The binder covers a patch of short strands, loops and the edge of a helix on a DinB superfamily protein from Nocardia amikacinitolerans. All structures and binding effects here come from computation, not measurement, and may be mistaken.

Target sequence: MPASSHDILRWQFDLTWSLARYHFDALTPEDFHWEPGPLIWTVHRGADGNWRPDWAEVEPDPIPVPTVAWLTWHIDWWWSTALAHIEGRTPTPREEVFWAGDAALTRLDDLRVGWSTALEAADPDAPAAYPWPADAGLTVTHLAAWVNAELMKNAAEIGQLRLLRAASLACGV

Starting 75-residue minibinder: MEIKELSIEEFAKSLKEGFKKGEEGEYLAEKDGLIYYAELRKYKVFVIVIDKDGKIKNFTVFKEKVDEWLEKLLS

This is the structural model for those sequences.
């Protein structure tokens, strides 16, 4: 019996999360805010106690390096948006998605659980209006593929930052 | 540490001069009922704007766009 595209994408998602968790489980509190250079995207704590990410409508050139904190916020933002779309809910506006601080990784695991449930329940052929326009002719299956790609990309960025910080400490820099 | 409230003209001047000098700092100003908080970093400014209803918006202006943003702010 041949595996459906949906089955393969769910298998790929589990693989992707397993690879991401390898790095997430090794993160220390100090990793989250480490800045490898002065041109960076990070998070800022406002007077209201909320952690707000750097954001610009036009990506700067050269591209700033994101911190682990910013990347975990970025994953929360696009993933919670994707989840809201597949569940037929209005997503939280970007400006209201705050970095979860000490709960950042717990929040991502909650999104993982919610995503797995939503994908299992969804019609794989239903139209998807995120991250592309509704008239693009793309489906929930394409959204699932996009989530796998985006998660792996951001998880690799986090892993690289963790390893670079560790290397920098070993070399005394 | 207390953040000194500036006129909007002093605010813009401080941000512009700070970028030129590579300085970091925090600045506060008011214009047209809006409160502007800026955290100056070497290559960017993180900005919080609080409106008269207390609603908070934030954005980051990278060095290449700072002059354009300040011109709009002062106009």
């Amino acid at each position: 019996m041949p595996a459906s595209s949906h089955d393969i994408l769910r298998w790929q998602f589990d693989l992707t999360w397993s690879l991401a968790r390898y790095h997430f489980d090794a993160l220390t509190p100090e990793d989250f805010h480490w800045e490898p250079g002065p041109l960076i995207w990070t998070v800022h704590r406002g007077a209201d106690g909320n952690w707000r990410p750097d954001w610009a409508e036009v990506e700067p050139d050269p591209i700033p390096v994101p911190t682990v904190a910013w990347l975990t916020w970025h994953i929360d933002w696009w993933w919670s948006t994707a989840l809201a779309h597949i569940e037929g809910r209005t997503p939280t506006p970007r400006e209201e998605v705050f970095w979860a601080g000490d709960a950042a990784l717990t929040r991502l695991d909650d999104l993982r659980v919610g995503w797995s449930t939503a994908l299992e329940a969804a019609d794989p052929d239903a139209p998807a209006a995120y991250p592309w326009p509704a008239d693009a002719g793309l489906t929930v299956t394409h959204l699932a593929a996009w989530v796998n790609a985006e998660l792996m990309k951001n998880a690799a960025e986090i892993g690289q930052l963790r390893l670079l910080r560790a290397a920098s400490l070993a070399c005394g820099v | 540490m207390e953040i000194k409230e500036l006129s909007i003209e002093e605010f813009a001047k401080s941000l512009k001069e700070g970028f030129k000098k590579g300085e970091e700092g925090e600045y506060l100003a008011e214009k047209d009922g809006l409160i502007y908080y800026a955290e100056l970093r070497k290559y960017k400014v993180f900005v919080i704007v609080i409106d008269k209803d207390g609603k908070i918006k934030n954005f980051t202006v990278f060095k290449e766009k700072v002059d354009e943003w300040l011109e709009k702010l002062l106009s």

The binder meets the target mainly through its second, third and fourth strands. Each trial mutates the baseline, the best design so far, beginning with this starting sequence.

What follows from changing lysine 44 to arginine, isoleucine 48 to asparagine and asparagine 58 to aspartate? On the third strand, Lys44 forms a salt bridge with the target's Asp54 and a hydrogen bond to its Ile40 backbone, while Ile48 grazes Gly46. On the fourth, Asn58 hydrogen-bonds to the target's Arg52 and Pro53 backbone.

The predicted effect is strongly positive, and all three mutations enter the baseline. Arg44 keeps the salt bridge, Asn48 bonds to the target's Ala47 backbone, and Asp58 forms salt bridges with its Arg52 and Arg94. A negative charge plausibly suits those arginines, though no mutation can be credited alone.

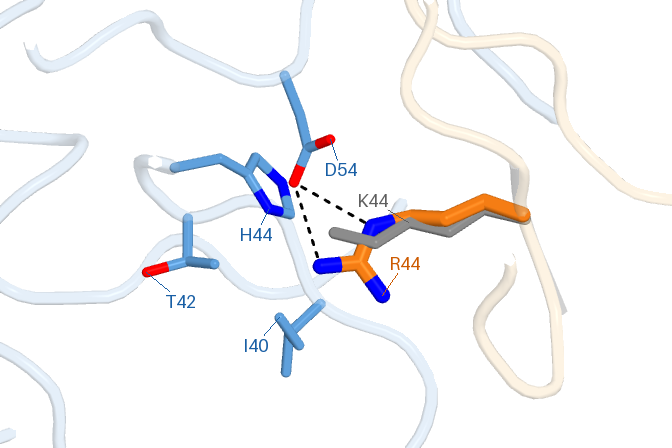
Lysine 44 to arginine beside the target's Ile40, Thr42, His44 and Asp54, with the old side chain gray, the new one orange and target residues blue. Dashes in these pictures mark polar contacts in a single prediction; the text follows the consensus of the predictions, so the two can differ.

How does the design fare with tyrosine 43 to leucine, arginine 44 to threonine and phenylalanine 46 to tyrosine? Tyr43, in a loop, rests on the target's Pro38, Arg44 pairs with its Asp54, and Phe46, on the third strand, covers its His44, Gly46 and Arg52.

This variant is predicted to bind much worse. Leu43 touches the target's Pro38 and Leu39, but Tyr46 retains only His44, and Thr44 has no lasting contact. Threonine may be too short to reach Asp54.

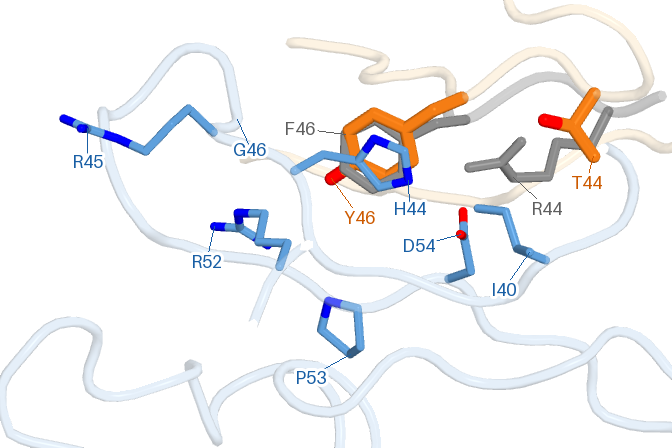
Phenylalanine 46 to tyrosine and arginine 44 to threonine, near the target's His44, Arg52 and Asp54.

What about lysine 55 to threonine with aspartate 58 to phenylalanine? On the fourth strand, Lys55 brushes the target's Glu96, and Asp58 engages its Arg52 and Arg94.

The predicted effect is strongly negative, and the binder cannot be placed reliably. A bulky, uncharged ring cannot form aspartate's salt bridges, making position 58 the likelier cause.

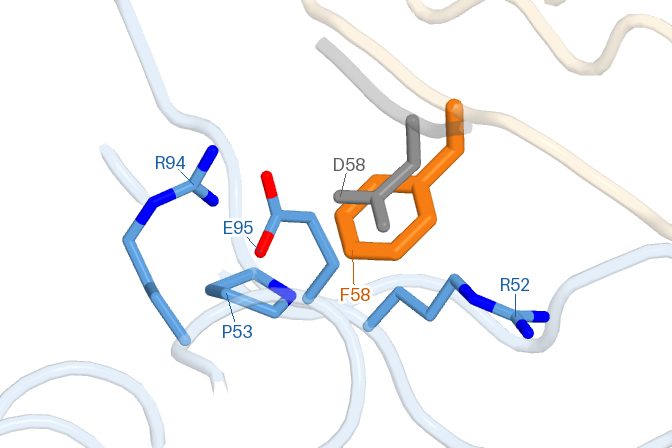
Aspartate 58 to phenylalanine beside the target's Arg52 and Arg94.

What happens with arginine 44 to glutamine and phenylalanine 46 to tyrosine? The original pair contacts the target's Asp54 and its His44, Gly46 and Arg52, respectively.

Predicted binding is about unchanged, and the baseline stays. Gln44 hydrogen-bonds to the target's Asp54 and Ile40 backbone, Tyr46 touches only His44, and the binder's Asp58 loses Arg94. A long, neutral donor can apparently serve at 44. Since Tyr46 is tolerated here, the second trial's decline more likely involves Thr44 or Leu43.

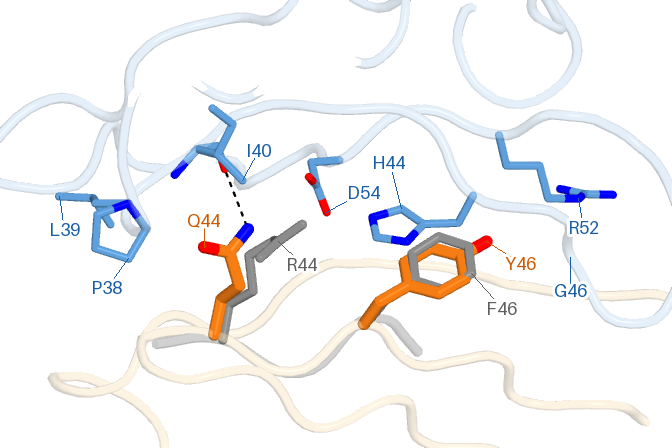
Phenylalanine 46 to tyrosine and arginine 44 to glutamine, near the target's Ile40, His44 and Asp54.

Where do phenylalanine 46 to aspartate, lysine 57 to glutamine and phenylalanine 62 to leucine lead? Phe46 lies over the target's His44, Gly46 and Arg52. On the fourth strand, Lys57 skims its Glu95, and Phe62 nestles against its Leu39, Trp41, Pro60 and Pro64.

The design is predicted to bind far worse, with no dependable binding arrangement. Losing both rings probably removes much of the nonpolar packing.

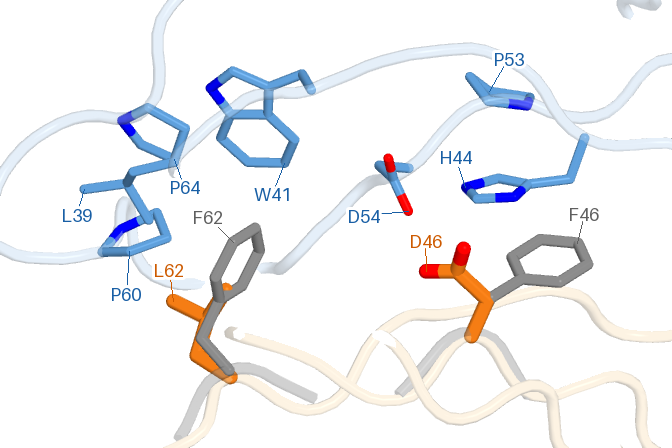
Phenylalanine 62 to leucine and phenylalanine 46 to aspartate, overlaid on the baseline's pose, with the target's Leu39, Trp41 and His44.

What comes of glutamate 39 to threonine, lysine 57 to leucine and phenylalanine 62 to serine? Glu39, on the second strand, hydrogen-bonds to the target's His44, Lys57 lightly meets its Glu95, and Phe62 occupies the patch around its Trp41.

A large negative effect is predicted, and the binder's position becomes uncertain. Small, polar serine would leave that hydrophobic patch uncovered, although the other mutations may contribute.

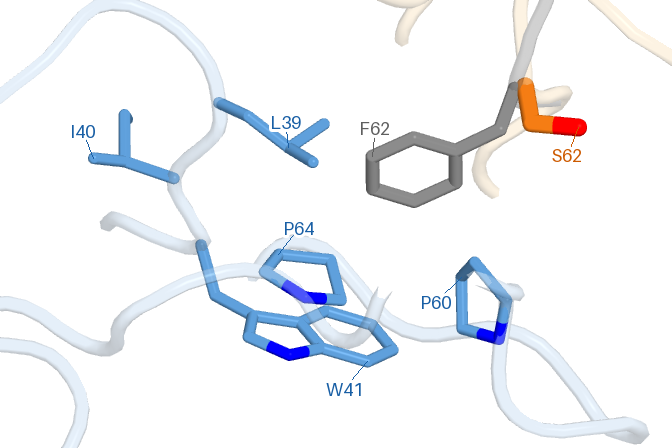
Phenylalanine 62 to serine, overlaid on the baseline's pose, among the target's Leu39, Trp41, Pro60 and Pro64.

How do glutamate 39 to serine, phenylalanine 46 to tryptophan and aspartate 58 to glutamate turn out? Glu39 and Phe46 both meet the target's His44, and Asp58 pairs with its Arg52 and Arg94.

The variant is predicted to bind much worse, and no trustworthy complex emerges. Ring and charge survive at 46 and 58, but both side chains grow, so fit may matter as well as chemistry. The lost hydrogen bond at 39 could also count.

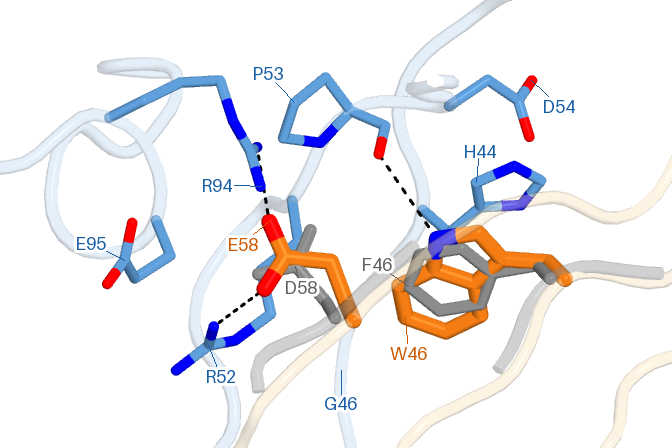
Phenylalanine 46 to tryptophan and aspartate 58 to glutamate, near the target's His44, Arg52 and Arg94.

What is the effect of glutamate 2 to lysine and arginine 41 to lysine? Neither Glu2, near the chain's start, nor Arg41, on the second strand, touches the target consistently in the baseline.

The predicted effect is positive, and both mutations are kept. Lys2 still has no stable contact and Lys41 only grazes the target's His44, so the contacts do not explain the gain.

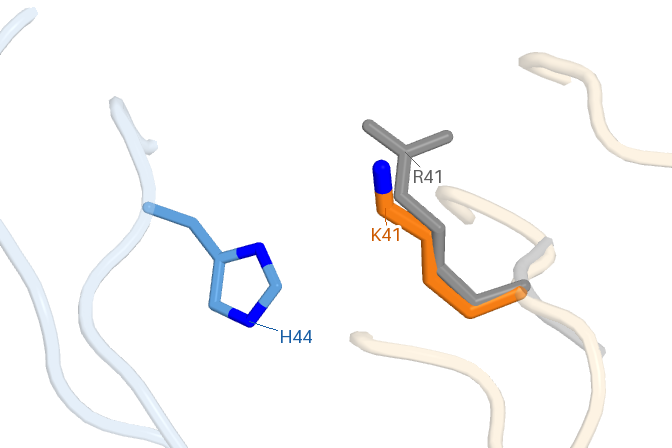
Arginine 41 to lysine beside the target's His44.

What results from glutamate 39 to tyrosine with phenylalanine 59 to leucine? Glu39 hydrogen-bonds to the target's His44, while Phe59, on the fourth strand, just reaches its Trp55.

Much worse binding is predicted. Tyr39 only skims the target's Arg45, Gly46 and Ala47, and Leu59 remains marginal. The binder's Phe46 loses Gly46, though its Lys55 gains a salt bridge with Glu96. Tyrosine may fit poorly here, or leucine may support the binder's fold less well.

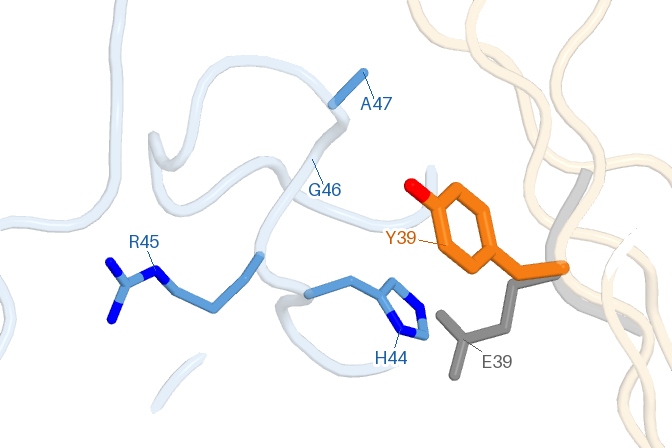
Glutamate 39 to tyrosine beside the target's His44, Arg45, Gly46 and Ala47.

What about lysine 41 to leucine, phenylalanine 46 to serine and aspartate 58 to asparagine? Lys41 brushes the target's His44, Phe46 packs against it, and Asp58 pairs with the target's Arg52 and Arg94.

The predicted effect is strongly negative, leaving no reliable placement. Removing a ring and a charge that both contact the target's Arg52 probably undermines the middle of the interface.

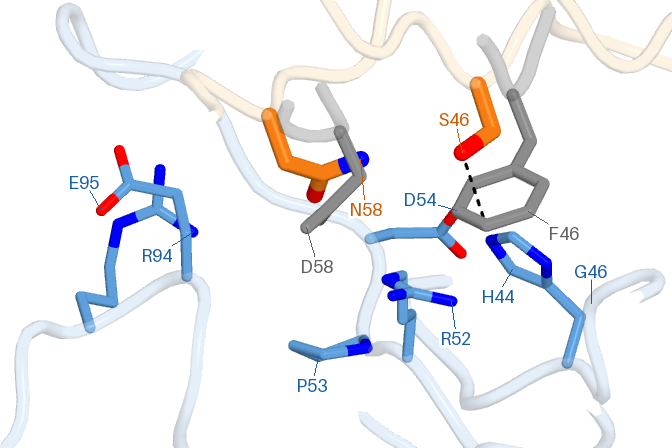
Aspartate 58 to asparagine and phenylalanine 46 to serine, near the target's His44, Arg52 and Arg94.

How does the binder respond to glutamate 39 to glutamine, tyrosine 43 to serine and phenylalanine 46 to arginine? Glu39 bonds to the target's His44, Tyr43 rests on its Pro38 and Leu39, and Phe46 spans its His44, Gly46 and Arg52.

It is predicted to bind far worse. Gln39 grazes the target's Arg45, Ser43 bonds to its Pro38 backbone, and Arg46 forms a salt bridge with its Asp54. However, the binder's Asp58 loses its salt bridge with Arg52. The added positive charge may disturb that neighboring pairing.

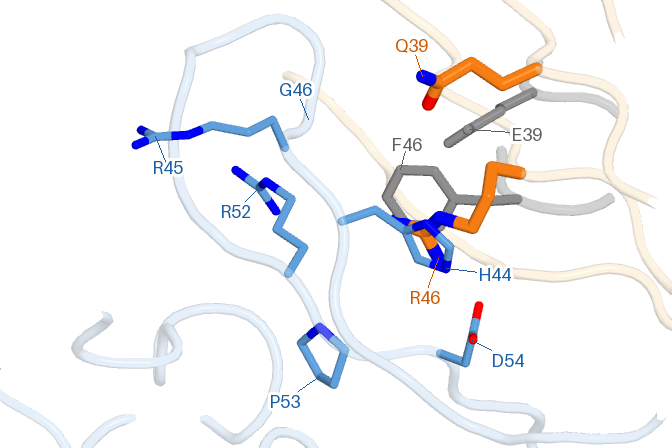
Phenylalanine 46 to arginine and glutamate 39 to glutamine, near the target's His44, Arg45, Arg52 and Asp54.

What follows from isoleucine 50 to leucine, aspartate 58 to asparagine and threonine 60 to tyrosine? Ile50, on the third strand, touches the target's Ala47, and Asp58 holds its Arg52 and Arg94. Thr60, on the fourth, hydrogen-bonds to the target's Asp54 and pairs backbone to backbone with its Trp55.

The predicted effect is large and negative, with the complex left uncertain. Tyrosine could crowd the close backbone pairing, while asparagine gives up the salt bridges.

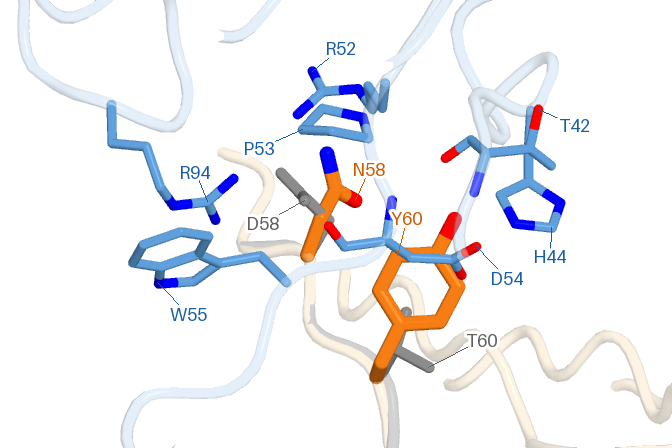
Threonine 60 to tyrosine and aspartate 58 to asparagine, overlaid on the baseline's pose, with the target's Arg52, Asp54, Trp55 and Arg94.

Where do arginine 44 to isoleucine, aspartate 58 to glutamine and glutamate 64 to histidine leave the design? Arg44 and Asp58 form salt bridges with the target's Asp54 and arginines, respectively. Glu64, in the second helix, bonds to the target's Asp61 backbone.

It is predicted to bind much worse and has no convincing placement. Neutralizing both charged partners is a likely reason.

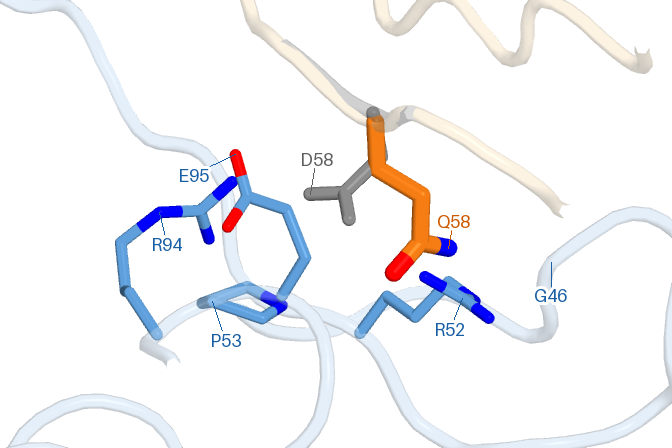
Aspartate 58 to glutamine, overlaid on the baseline's pose, near the target's Arg52 and Arg94.

What happens with phenylalanine 19 to leucine, glutamate 39 to glutamine and tyrosine 43 to asparagine? Phe19, in the first helix, has no regular target contact. Glu39 bonds to the target's His44, and Tyr43 lies on its Pro38 and Leu39.

This design is predicted to bind better and becomes the baseline. Gln39 and Asn43 hydrogen-bond to the target's backbone at Arg45 and Pro38, the binder's Lys41 settles against His44, and Leu19 remains without steady contact. Amides plausibly suit exposed backbone, but the credit cannot be divided. Gln39 also appears in the eleventh trial, so it guarantees no gain.

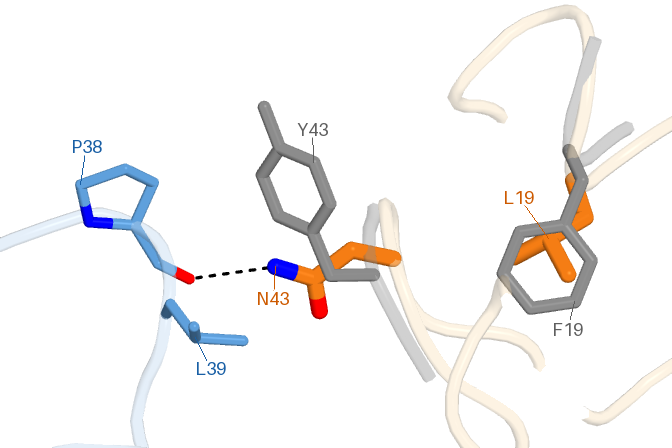
Tyrosine 43 to asparagine and phenylalanine 19 to leucine, with the target's Pro38 and Leu39.

What comes of phenylalanine 46 to tyrosine with isoleucine 56 to glutamate? Phe46 covers the target's His44, Gly46 and Arg52, and Ile56, on the fourth strand, leans on its Asp48 and Arg52.

The predicted effect is strongly negative, and the binder's location is unresolved. Tyr46 is tolerated in the fourth trial, albeit on another baseline, so suspicion falls on Glu56, which replaces nonpolar packing with a negative charge near the target's Asp48.

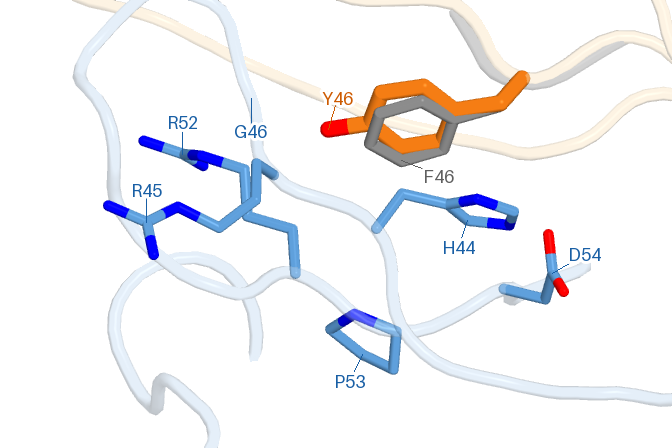
Phenylalanine 46 to tyrosine beside the target's His44, Gly46 and Arg52.

How do arginine 44 to valine, phenylalanine 62 to leucine and glutamate 64 to lysine play out? Arg44 pairs with the target's Asp54, Phe62 fills the patch around its Trp41, and Glu64 brushes its Pro60 and Asp61.

The variant is predicted to bind far worse, without a credible complex. Valine cannot form the salt bridge, and leucine probably covers less of the hydrophobic patch.

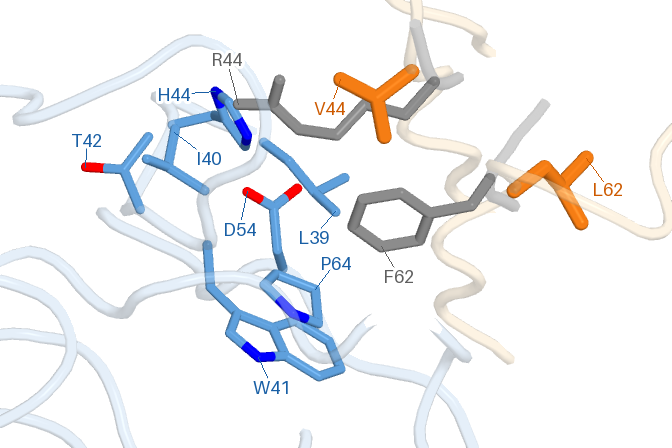
Phenylalanine 62 to leucine and arginine 44 to valine, overlaid on the baseline's pose, with the target's Leu39, Trp41, Asp54 and Pro64.

The best design comes from the fourteenth trial and carries Lys2, Leu19, Gln39, Lys41, Asn43, Arg44, Asn48 and Asp58. It has a confidently modelled interface and is predicted to bind much better than the start.

Its sequence: MKIKELSIEEFAKSLKEGLKKGEEGEYLAEKDGLIYYAQLKKNRVFVNVIDKDGKIKDFTVFKEKVDEWLEKLLS

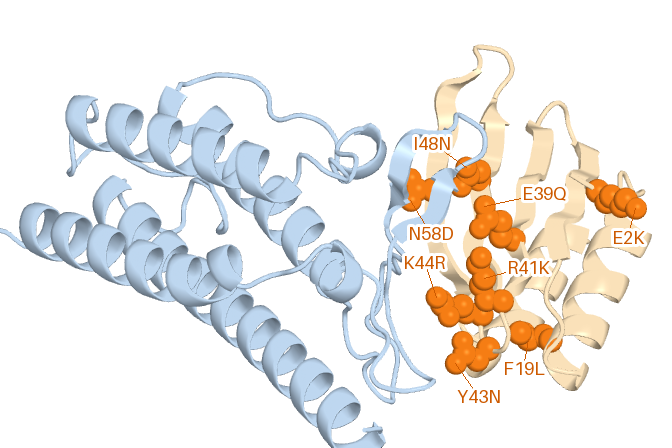
The whole final complex, with the target pale blue, the binder pale orange and side chains that differ from the start as orange spheres.

For this target, the predictions favor aspartate at binder position 58, facing the target's Arg52 and Arg94, and a long hydrogen-bond donor at 44, such as arginine, facing its Asp54. They favor phenylalanine at 46 over the target's His44 and Arg52, with tyrosine tolerated in one setting, and phenylalanine at 62 against its Leu39, Trp41, Pro60 and Pro64. The best design also keeps nonpolar Ile56 and compact Thr60, while amides at 39, 43 and 48 bond to the target's backbone.

The predictions disfavor replacing Asp58 even with close relatives, short branched residues at 44, charged, small or oversized residues at 46, smaller residues at 62, a negative charge at 56 and bulk at 60. Every trial combines mutations, so each of these preferences remains an inference.